# An antibody Fv against the ribonuclease P protein component

The binder covers a patch of the Nitrospinota ribonuclease P protein component where glycine-containing loops meet strands and helices. This surface presents exposed backbone, proline rings and several basic side chains. The binder is an antibody Fv, and every structure and binding effect described here is computed, with none measured.

Target: MPDQSFRKHERLLHRPQFKKIMAEGRKQRVEDLCTLFYLPNGLGHHRLGIIASRKIGNAVARNRAKRKIREVFRHHKQAGPAGMDVVVVSGRNLVPLPCTKLESKLSKPLRRMK

Starting design: VH: QVQLQESGPGLVKPSETLSLTCTVSGFPVRANGWHWVRQAPGKGLEWLGVIQGTSWTSYNTPFTSRLTISVDTSKNQFSLKLSSVTAADTAVYYCARLDPDNGTHWGQGTLVTVSS VL: EIVLTQSPDFQSVTPKEKVTITCRASQSVGDDLHWYQQKPDQSPKLLIKHASDLVSGIPSRFSGSGSGTDFTLTINSLEAEDAATYYCQQVMYLMLTFGQGTKLEIK

The predicted pose of the binder on its target:
Amino acid sequence: MPDQSFRKHERLLHRPQFKKIMAEGRKQRVEDLCTLFYLPNGLGHHRLGIIASRKIGNAVARNRAKRKIREVFRHHKQAGPAGMDVVVVSGRNLVPLPCTKLESKLSKPLRRMK
Amino acid sequence: QVQLQESGPGLVKPSETLSLTCTVSGFPVRANGWHWVRQAPGKGLEWLGVIQGTSWTSYNTPFTSRLTISVDTSKNQFSLKLSSVTAADTAVYYCARLDPDNGTHWGQGTLVTVSS
Amino acid sequence: EIVLTQSPDFQSVTPKEKVTITCRASQSVGDDLHWYQQKPDQSPKLLIKHASDLVSGIPSRFSGSGSGTDFTLTINSLEAEDAATYYCQQVMYLMLTFGQGTKLEIK
């Protein structure tokens, strides 16, 4: 399959962006896997930020969580209303979850963002 | 191809409400963010606000008490109302889609003069 | 509010010379900065998106560079038709903001 990696402009990179979205956006827990925070951005495309703290595991575990979350978002670039800034805070139980199972858990929350 | 067209009165009296409509063709108005930008004569571009979807809005700080942006999905339009206008609100008003990956589209602009 | 400060405000330039316009952001905007050209009585036209990506249909003499707080628009061998006002715009944060503009004239 073609590589559908995120473009640089599709990523949230700066702490003030994360803080604004988490303070002003809507919050949605997805079981014990992760929490979504999201806010409209007016730009017609999603931007994604990921928080994977040391609480969920070592660097290998954190990087694996980030990869899975990016993979799911790559497949859902058109989900819901266009133009959401989304911060995903990974939980520990996301780390061992297969990517296909994570996707099945996130697909409805991503479609329903408002 | 997406096209945007501003319409509305070119002359508004002070203290009244400036009202403009942007008609969108080639794309559903509810499916993106839609912006208003203005430019006073001889001045730069000033972002006024955005509506995304049918009801989510964000306005530039000086305008939060006077500006309303709304959507009419049945006509595929979005609109601007600016209340209590003064001569300082005289400008060319643009509607715009500011989506760099799917195309940035501006209306042609409409001059609104605030004068007695 | 993120303030974008362009330099210079005005420049008169000989055809075929290189022109450099700068935009400085009051805080980092990553690469979420765009460049527009506006000719008299026309709406703005997007030239460069995401700091450095040339928009389809824009002549290759236009290029952009920079990230974070410091950005540059370059016109390599200026043409008479390039006489216009140029604006930078950041889209990292709502409220969206524009630079004050740089007017180029041909000498």

Binder residues carry H: for the heavy chain or L: for the light chain, and target residues have no prefix. Numbering runs sequentially along each chain. Each variant is made from, and compared with, the incumbent, meaning the best design so far.

## CDR-L3 and CDR-H2

L:Y93K puts lysine in place of a CDR-L3 tyrosine that rests against P16 and Q17 in a target helix. Is this variant predicted to be a stronger binder?

Prediction: No, it is a far weaker one. The model cannot place it reliably, so its contacts are unknown. A flexible, charged chain is plausibly a poor substitute for a ring lying against proline.

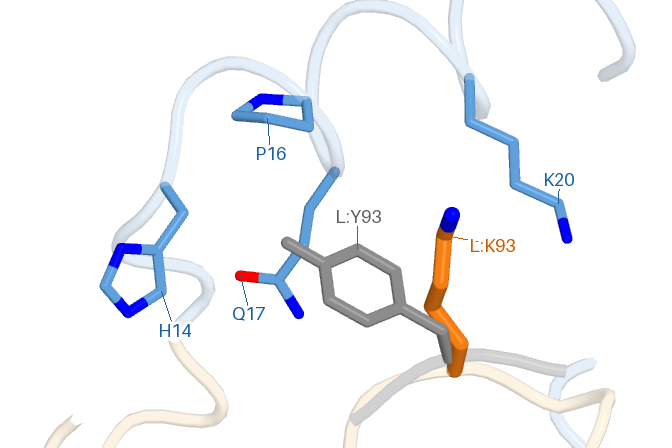
L:Y93K is laid onto the earlier pose near P16 and Q17, with the old side chain gray, the new one orange and target residues blue. Throughout, dashed lines are the polar contacts of just the one model drawn; the discussion ignores those that don't recur across predictions.

In CDR-H2, H:Q52 touches P40 and G83 and hydrogen-bonds to the backbone of G42, A82 and G83. Is the Fv expected to bind better with H:Q52L?

Prediction: No, worse. No dependable pose emerges. Leucine is close to glutamine in size but has no amide, so the likely cost is the hydrogen bonding to both target loops.

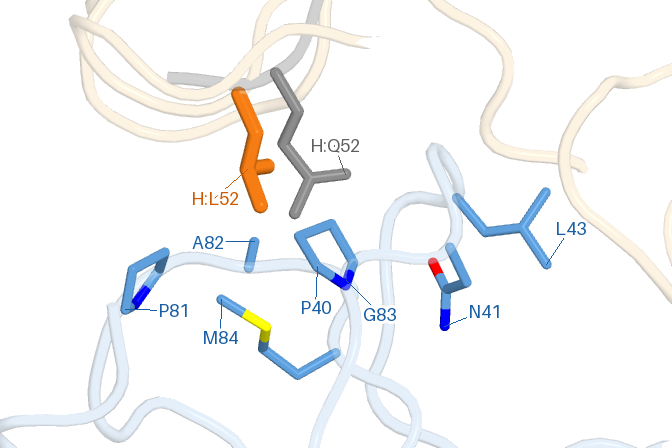
H:Q52L is shown with target P40, A82 and G83.

L:Y93F keeps the ring that meets P16 and Q17 and removes only its hydroxyl. What happens to binding in this variant?

Prediction: It likely goes down sharply, and the binding geometry becomes uncertain. The hydroxyl appears to matter, but the tyrosine shows no hydrogen bond to the target, so the contacts do not explain why.

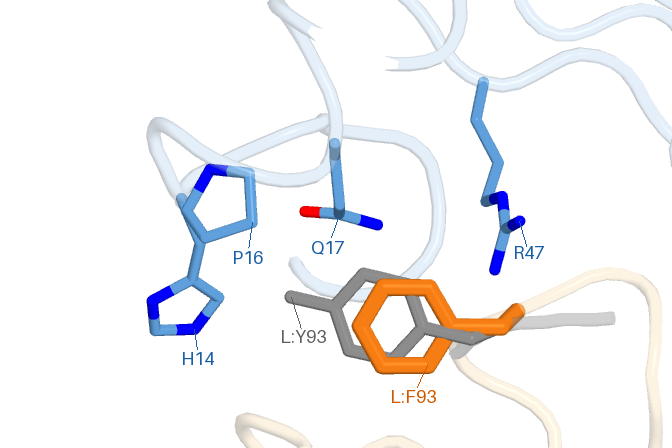
L:Y93F is overlaid on the earlier pose beside target P16 and Q17.

H:Q52L + L:V91I combines removal of the loop-binding amide with a larger side chain at L:V91, which touches L43 and bonds to R47 through its backbone. Would this pair be expected to raise or lower binding?

Prediction: Lower it greatly, most likely, so the starting design remains the incumbent. There is no trustworthy pose to inspect. The drop exceeds that of H:Q52L alone, suggesting that isoleucine adds a cost, perhaps by crowding L43.

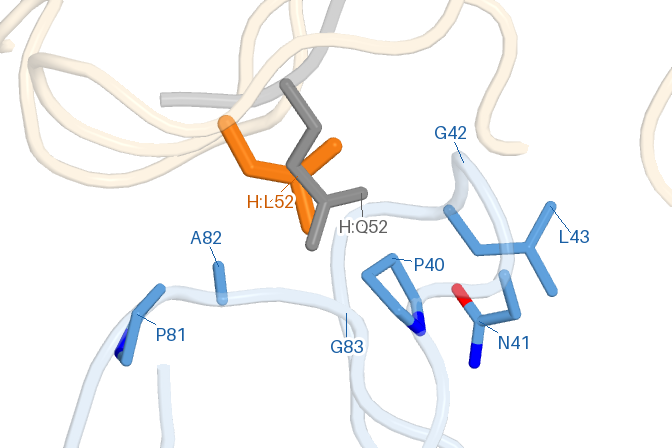
H:Q52L appears among target P40, G42, A82 and G83.

## The basic edge and the glycine loops

L:D31E lengthens a CDR-L1 aspartate that lies against K8. Would you expect it to loosen the binder's hold?

Prediction: No, it tightens the hold, and this variant becomes the incumbent. Glutamate forms a salt bridge with K8, although the hydrogen bond from L:S28 to H14 disappears. The extra methylene probably brings the carboxylate within reach of the lysine's charge.

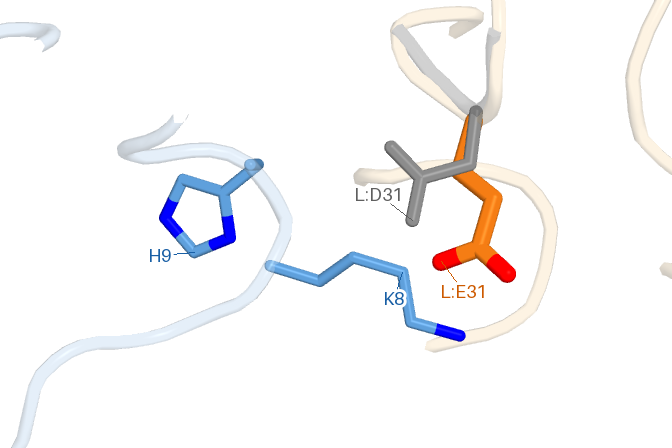
L:D31E is shown beside target K8 and H9.

H:Q52 now touches P40 and bonds to the backbone of G42 and G83, while H:L98 in CDR-H3 only grazes G42 and L43. Is computed binding up, down or flat after H:Q52Y + H:L98D?

Prediction: Far down. The model settles on no reliable arrangement. Tyrosine may be too bulky for the space between the loops, and aspartate may bury an unpaired charge, but the two effects cannot be separated.

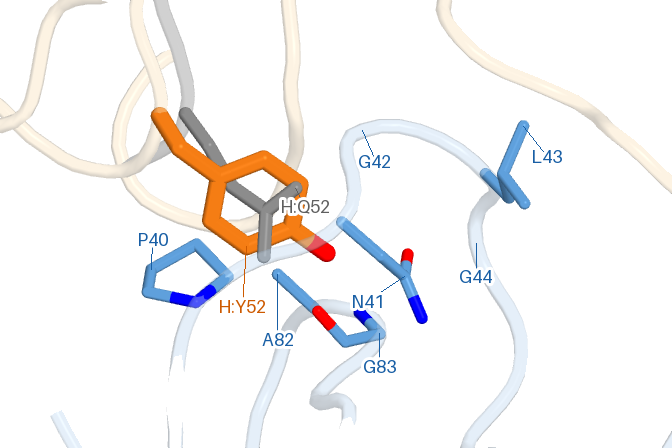
H:Q52Y is laid onto the earlier pose near target P40, G42 and G83.

H:Q52H offers a polar ring in place of the same amide, which links G42 and G83. Is this variant predicted to be a stronger binder?

Prediction: No, it is weaker, and the incumbent stays. Histidine touches P40 and G83 and keeps the bond to G42, but loses the bond to G83. H:W56 gains contacts with R26, Y38 and M84 without making up the difference. As with leucine, the inference is that this position needs to hydrogen-bond to both loops.

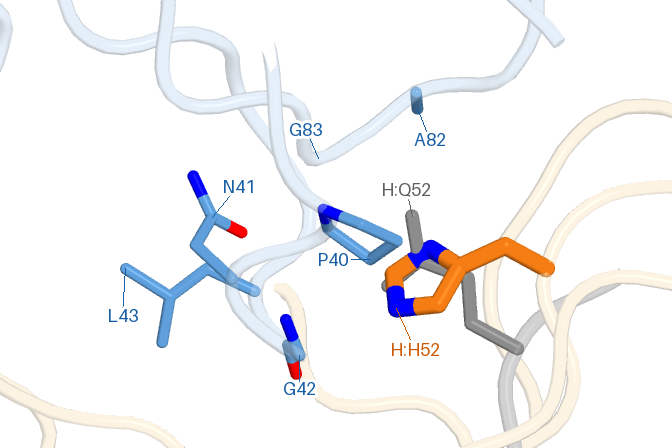
H:Q52H is shown with target P40, G42 and G83.

H:D101 in CDR-H3 makes a salt bridge with R7 and a hydrogen bond to H9, while L:D53 in CDR-L2 has no lasting contact. Is the Fv expected to bind better with H:D101I + L:D53E?

Prediction: Yes, better, and both replacements carry forward. Isoleucine settles against H45, and L:E53 takes over the bridge to R7. H:N102 gains a bond to the G44 backbone, while L:M92 loses a backbone bond to Q17. The pair may succeed by adding nonpolar contact while keeping R7 paired.

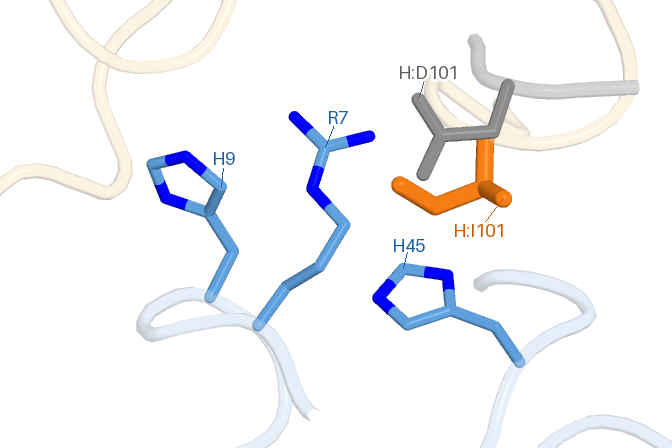
H:D101I appears with target R7, H9 and H45.

## Around P40 and N41

H:Q52L + L:M92N replaces the glutamine bonded to G42, A82 and G83, along with a methionine that touches H14 and Q17 and bonds to R47 through its backbone. What happens to binding in this variant?

Prediction: It likely falls a long way. Leucine keeps the P40 contact but none of the hydrogen bonds, and asparagine merely brushes N41. H:W56 and L:Y93 gain contacts, but L:V91 loses its bond to R47, and packing at G42 and H45 is lost. Disturbing both chains together seems to shift the Fv on its site.

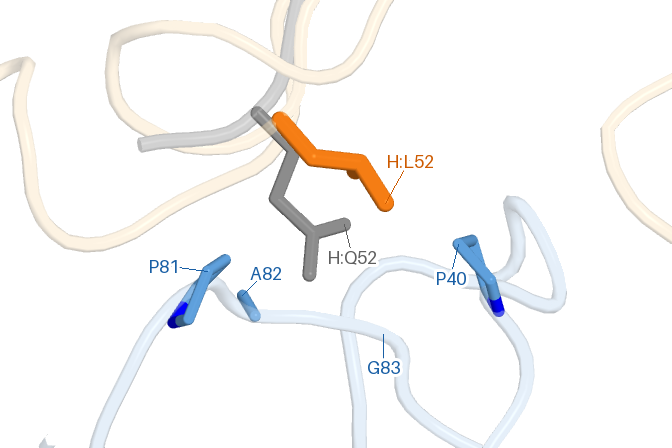
H:Q52L is shown near target P40, A82 and G83, with the old binder laid onto the new pose.

H:W56 lies against P40, and L:E31 pairs with K8. Relative to the incumbent, would H:W56Y + L:E31M be expected to raise or lower binding?

Prediction: Neither; binding likely stays about the same, and the pair is not kept. Tyrosine still covers P40, while methionine finds no steady partner. Either the K8 bridge matters less in this background or the tyrosine offsets its loss.

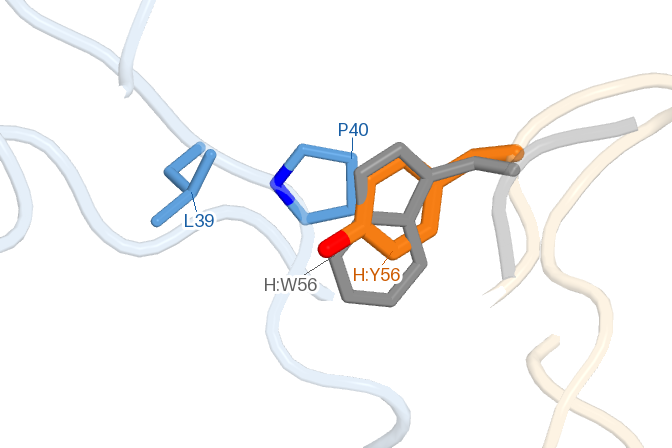
H:W56Y is shown beside target L39 and P40.

L:L94F enlarges a CDR-L3 leucine that touches N41. Would you expect it to loosen the binder's hold?

Prediction: Yes, it loosens greatly, and leucine stays. Phenylalanine still meets N41, but H:H35 no longer sits against G42, nor L:Y93 against P16. The larger, rigid ring may push neighbouring parts of the interface apart.

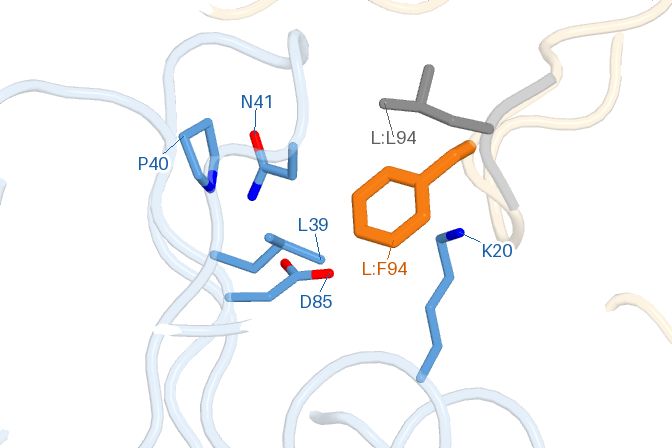
L:L94F appears with target K20, P40 and N41.

## CDR-H3 and the light-chain loops

H:I101 touches H45, and L:D32 forms a salt bridge with R47. Is computed binding up, down or flat after H:I101F + L:D32N?

Prediction: Flat, so the incumbent stands. Phenylalanine reaches E10 as well as H45, while asparagine only skims Q17 and R47. L:Y93 trades P16 and Q17 for K20, L:M92 regains its backbone bond to Q17, and H:N102 loses its bond to G44. The gains and losses may roughly cancel.

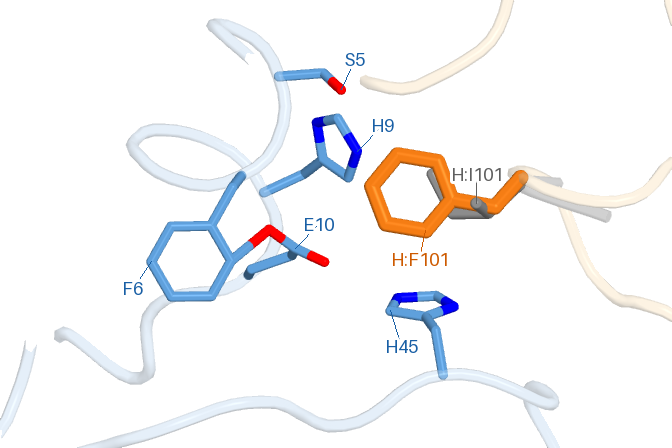
H:I101F is shown with target H9, E10 and H45.

H:D99R + L:Y93T reverses a charge next to L43 and G44 and removes the ring against P16 and Q17. Is this variant predicted to be a stronger binder?

Prediction: No, it is weaker and is set aside. Arginine touches only G44, and threonine makes no stable contact. L:S28 reaches H14 and L:L94 reaches K20, but H:H35 loses its packing at G42 and H:N102 its bond to G44. The decline fits the other replacements of L:Y93, although arginine beside a basic surface may contribute.

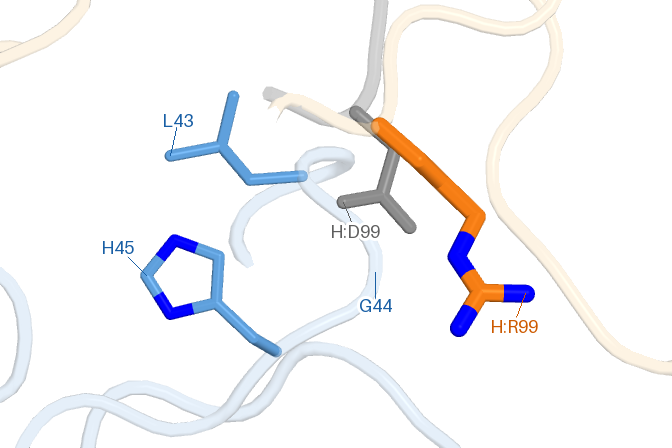
H:D99R appears beside target L43, G44 and H45.

H:N102 bonds to the G44 backbone, while L:M92 touches H14 and Q17 and makes a backbone bond to R47. Is the Fv expected to bind better with H:N102K + L:M92F?

Prediction: Yes, better, and the pair joins the incumbent. Lysine preserves the G44 bond. Phenylalanine keeps methionine's contacts and adds a backbone bond to Q17, while L:Y93 gains K20. A firmer ring may seat CDR-L3 better against the helix, though neither replacement is tested alone.

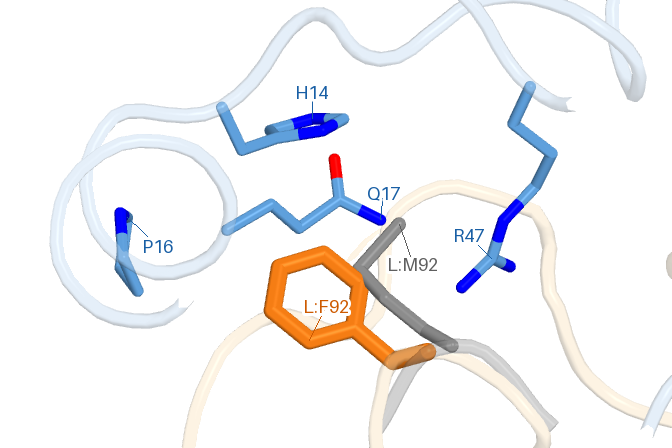
L:M92F is shown with target H14, P16, Q17 and R47.

H:D99 rests against L43 and G44, whereas L:M95 has no persistent contact with the target. What happens to binding in the H:D99S + L:M95P variant?

Prediction: It likely goes up, and both replacements are kept. Serine hydrogen-bonds to the L43 backbone, and proline, like methionine, makes no steady contact. A small hydroxyl may suit this loop better than a carboxylate, and proline may stiffen CDR-L3, but their shares are unknown.

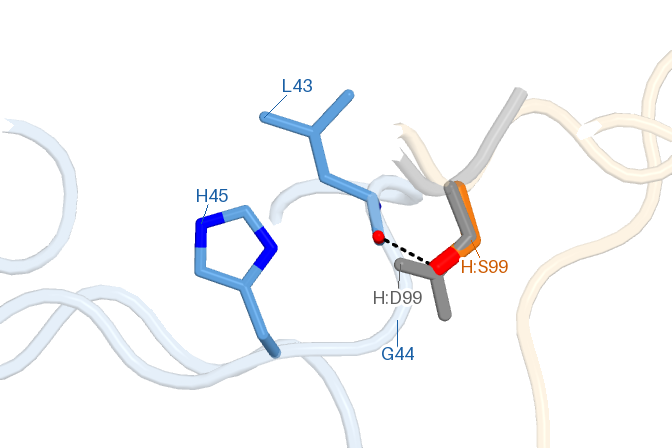
H:D99S is shown beside target L43, G44 and H45.

## The whole interface

The best design overall carries H:D99S + H:D101I + H:N102K + L:D31E + L:D53E + L:M92F + L:M95P. It is predicted to bind far better than the starting design, and its interface is modelled with confidence.

Final design: VH: QVQLQESGPGLVKPSETLSLTCTVSGFPVRANGWHWVRQAPGKGLEWLGVIQGTSWTSYNTPFTSRLTISVDTSKNQFSLKLSSVTAADTAVYYCARLSPIKGTHWGQGTLVTVSS VL: EIVLTQSPDFQSVTPKEKVTITCRASQSVGEDLHWYQQKPDQSPKLLIKHASELVSGIPSRFSGSGSGTDFTLTINSLEAEDAATYYCQQVFYLPLTFGQGTKLEIK

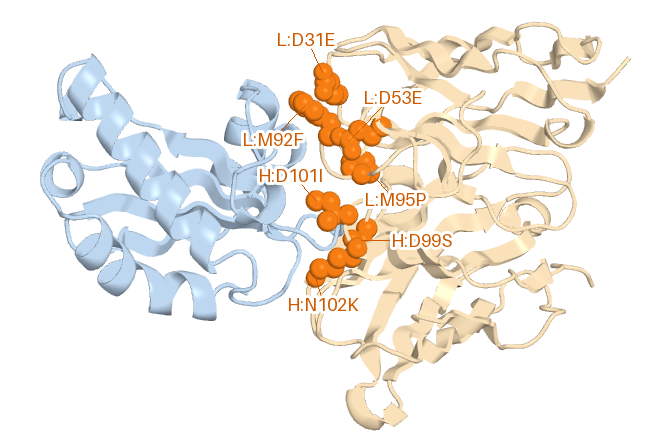
The final complex shows the target in pale blue and the binder in pale orange, with side chains that differ from the start as orange spheres.

At the target's glycine loops, the predictions favor polar side chains that reach exposed backbone. H:Q52 spans G42, A82 and G83, while H:H35, H:S99 and H:K102 bond along G42 to G44. Around these bonds they favor nonpolar contact, with an aromatic ring at H:56 over P40, a hydrophobic side chain at H:101 against H45, and L:F92 and L:Y93 along the P16 helix.

Acidic side chains suit the basic residues, with L:E31 meeting K8 and L:D32 meeting R47, although each bridge is lost in a paired variant without a net predicted cost. L:E53 reaches R7 when introduced, but that bridge is not among the final contacts.

The predictions argue against replacing H:Q52 or L:Y93, even with similar residues. They also disfavor phenylalanine at L:94 and, less certainly, extra bulk at L:91.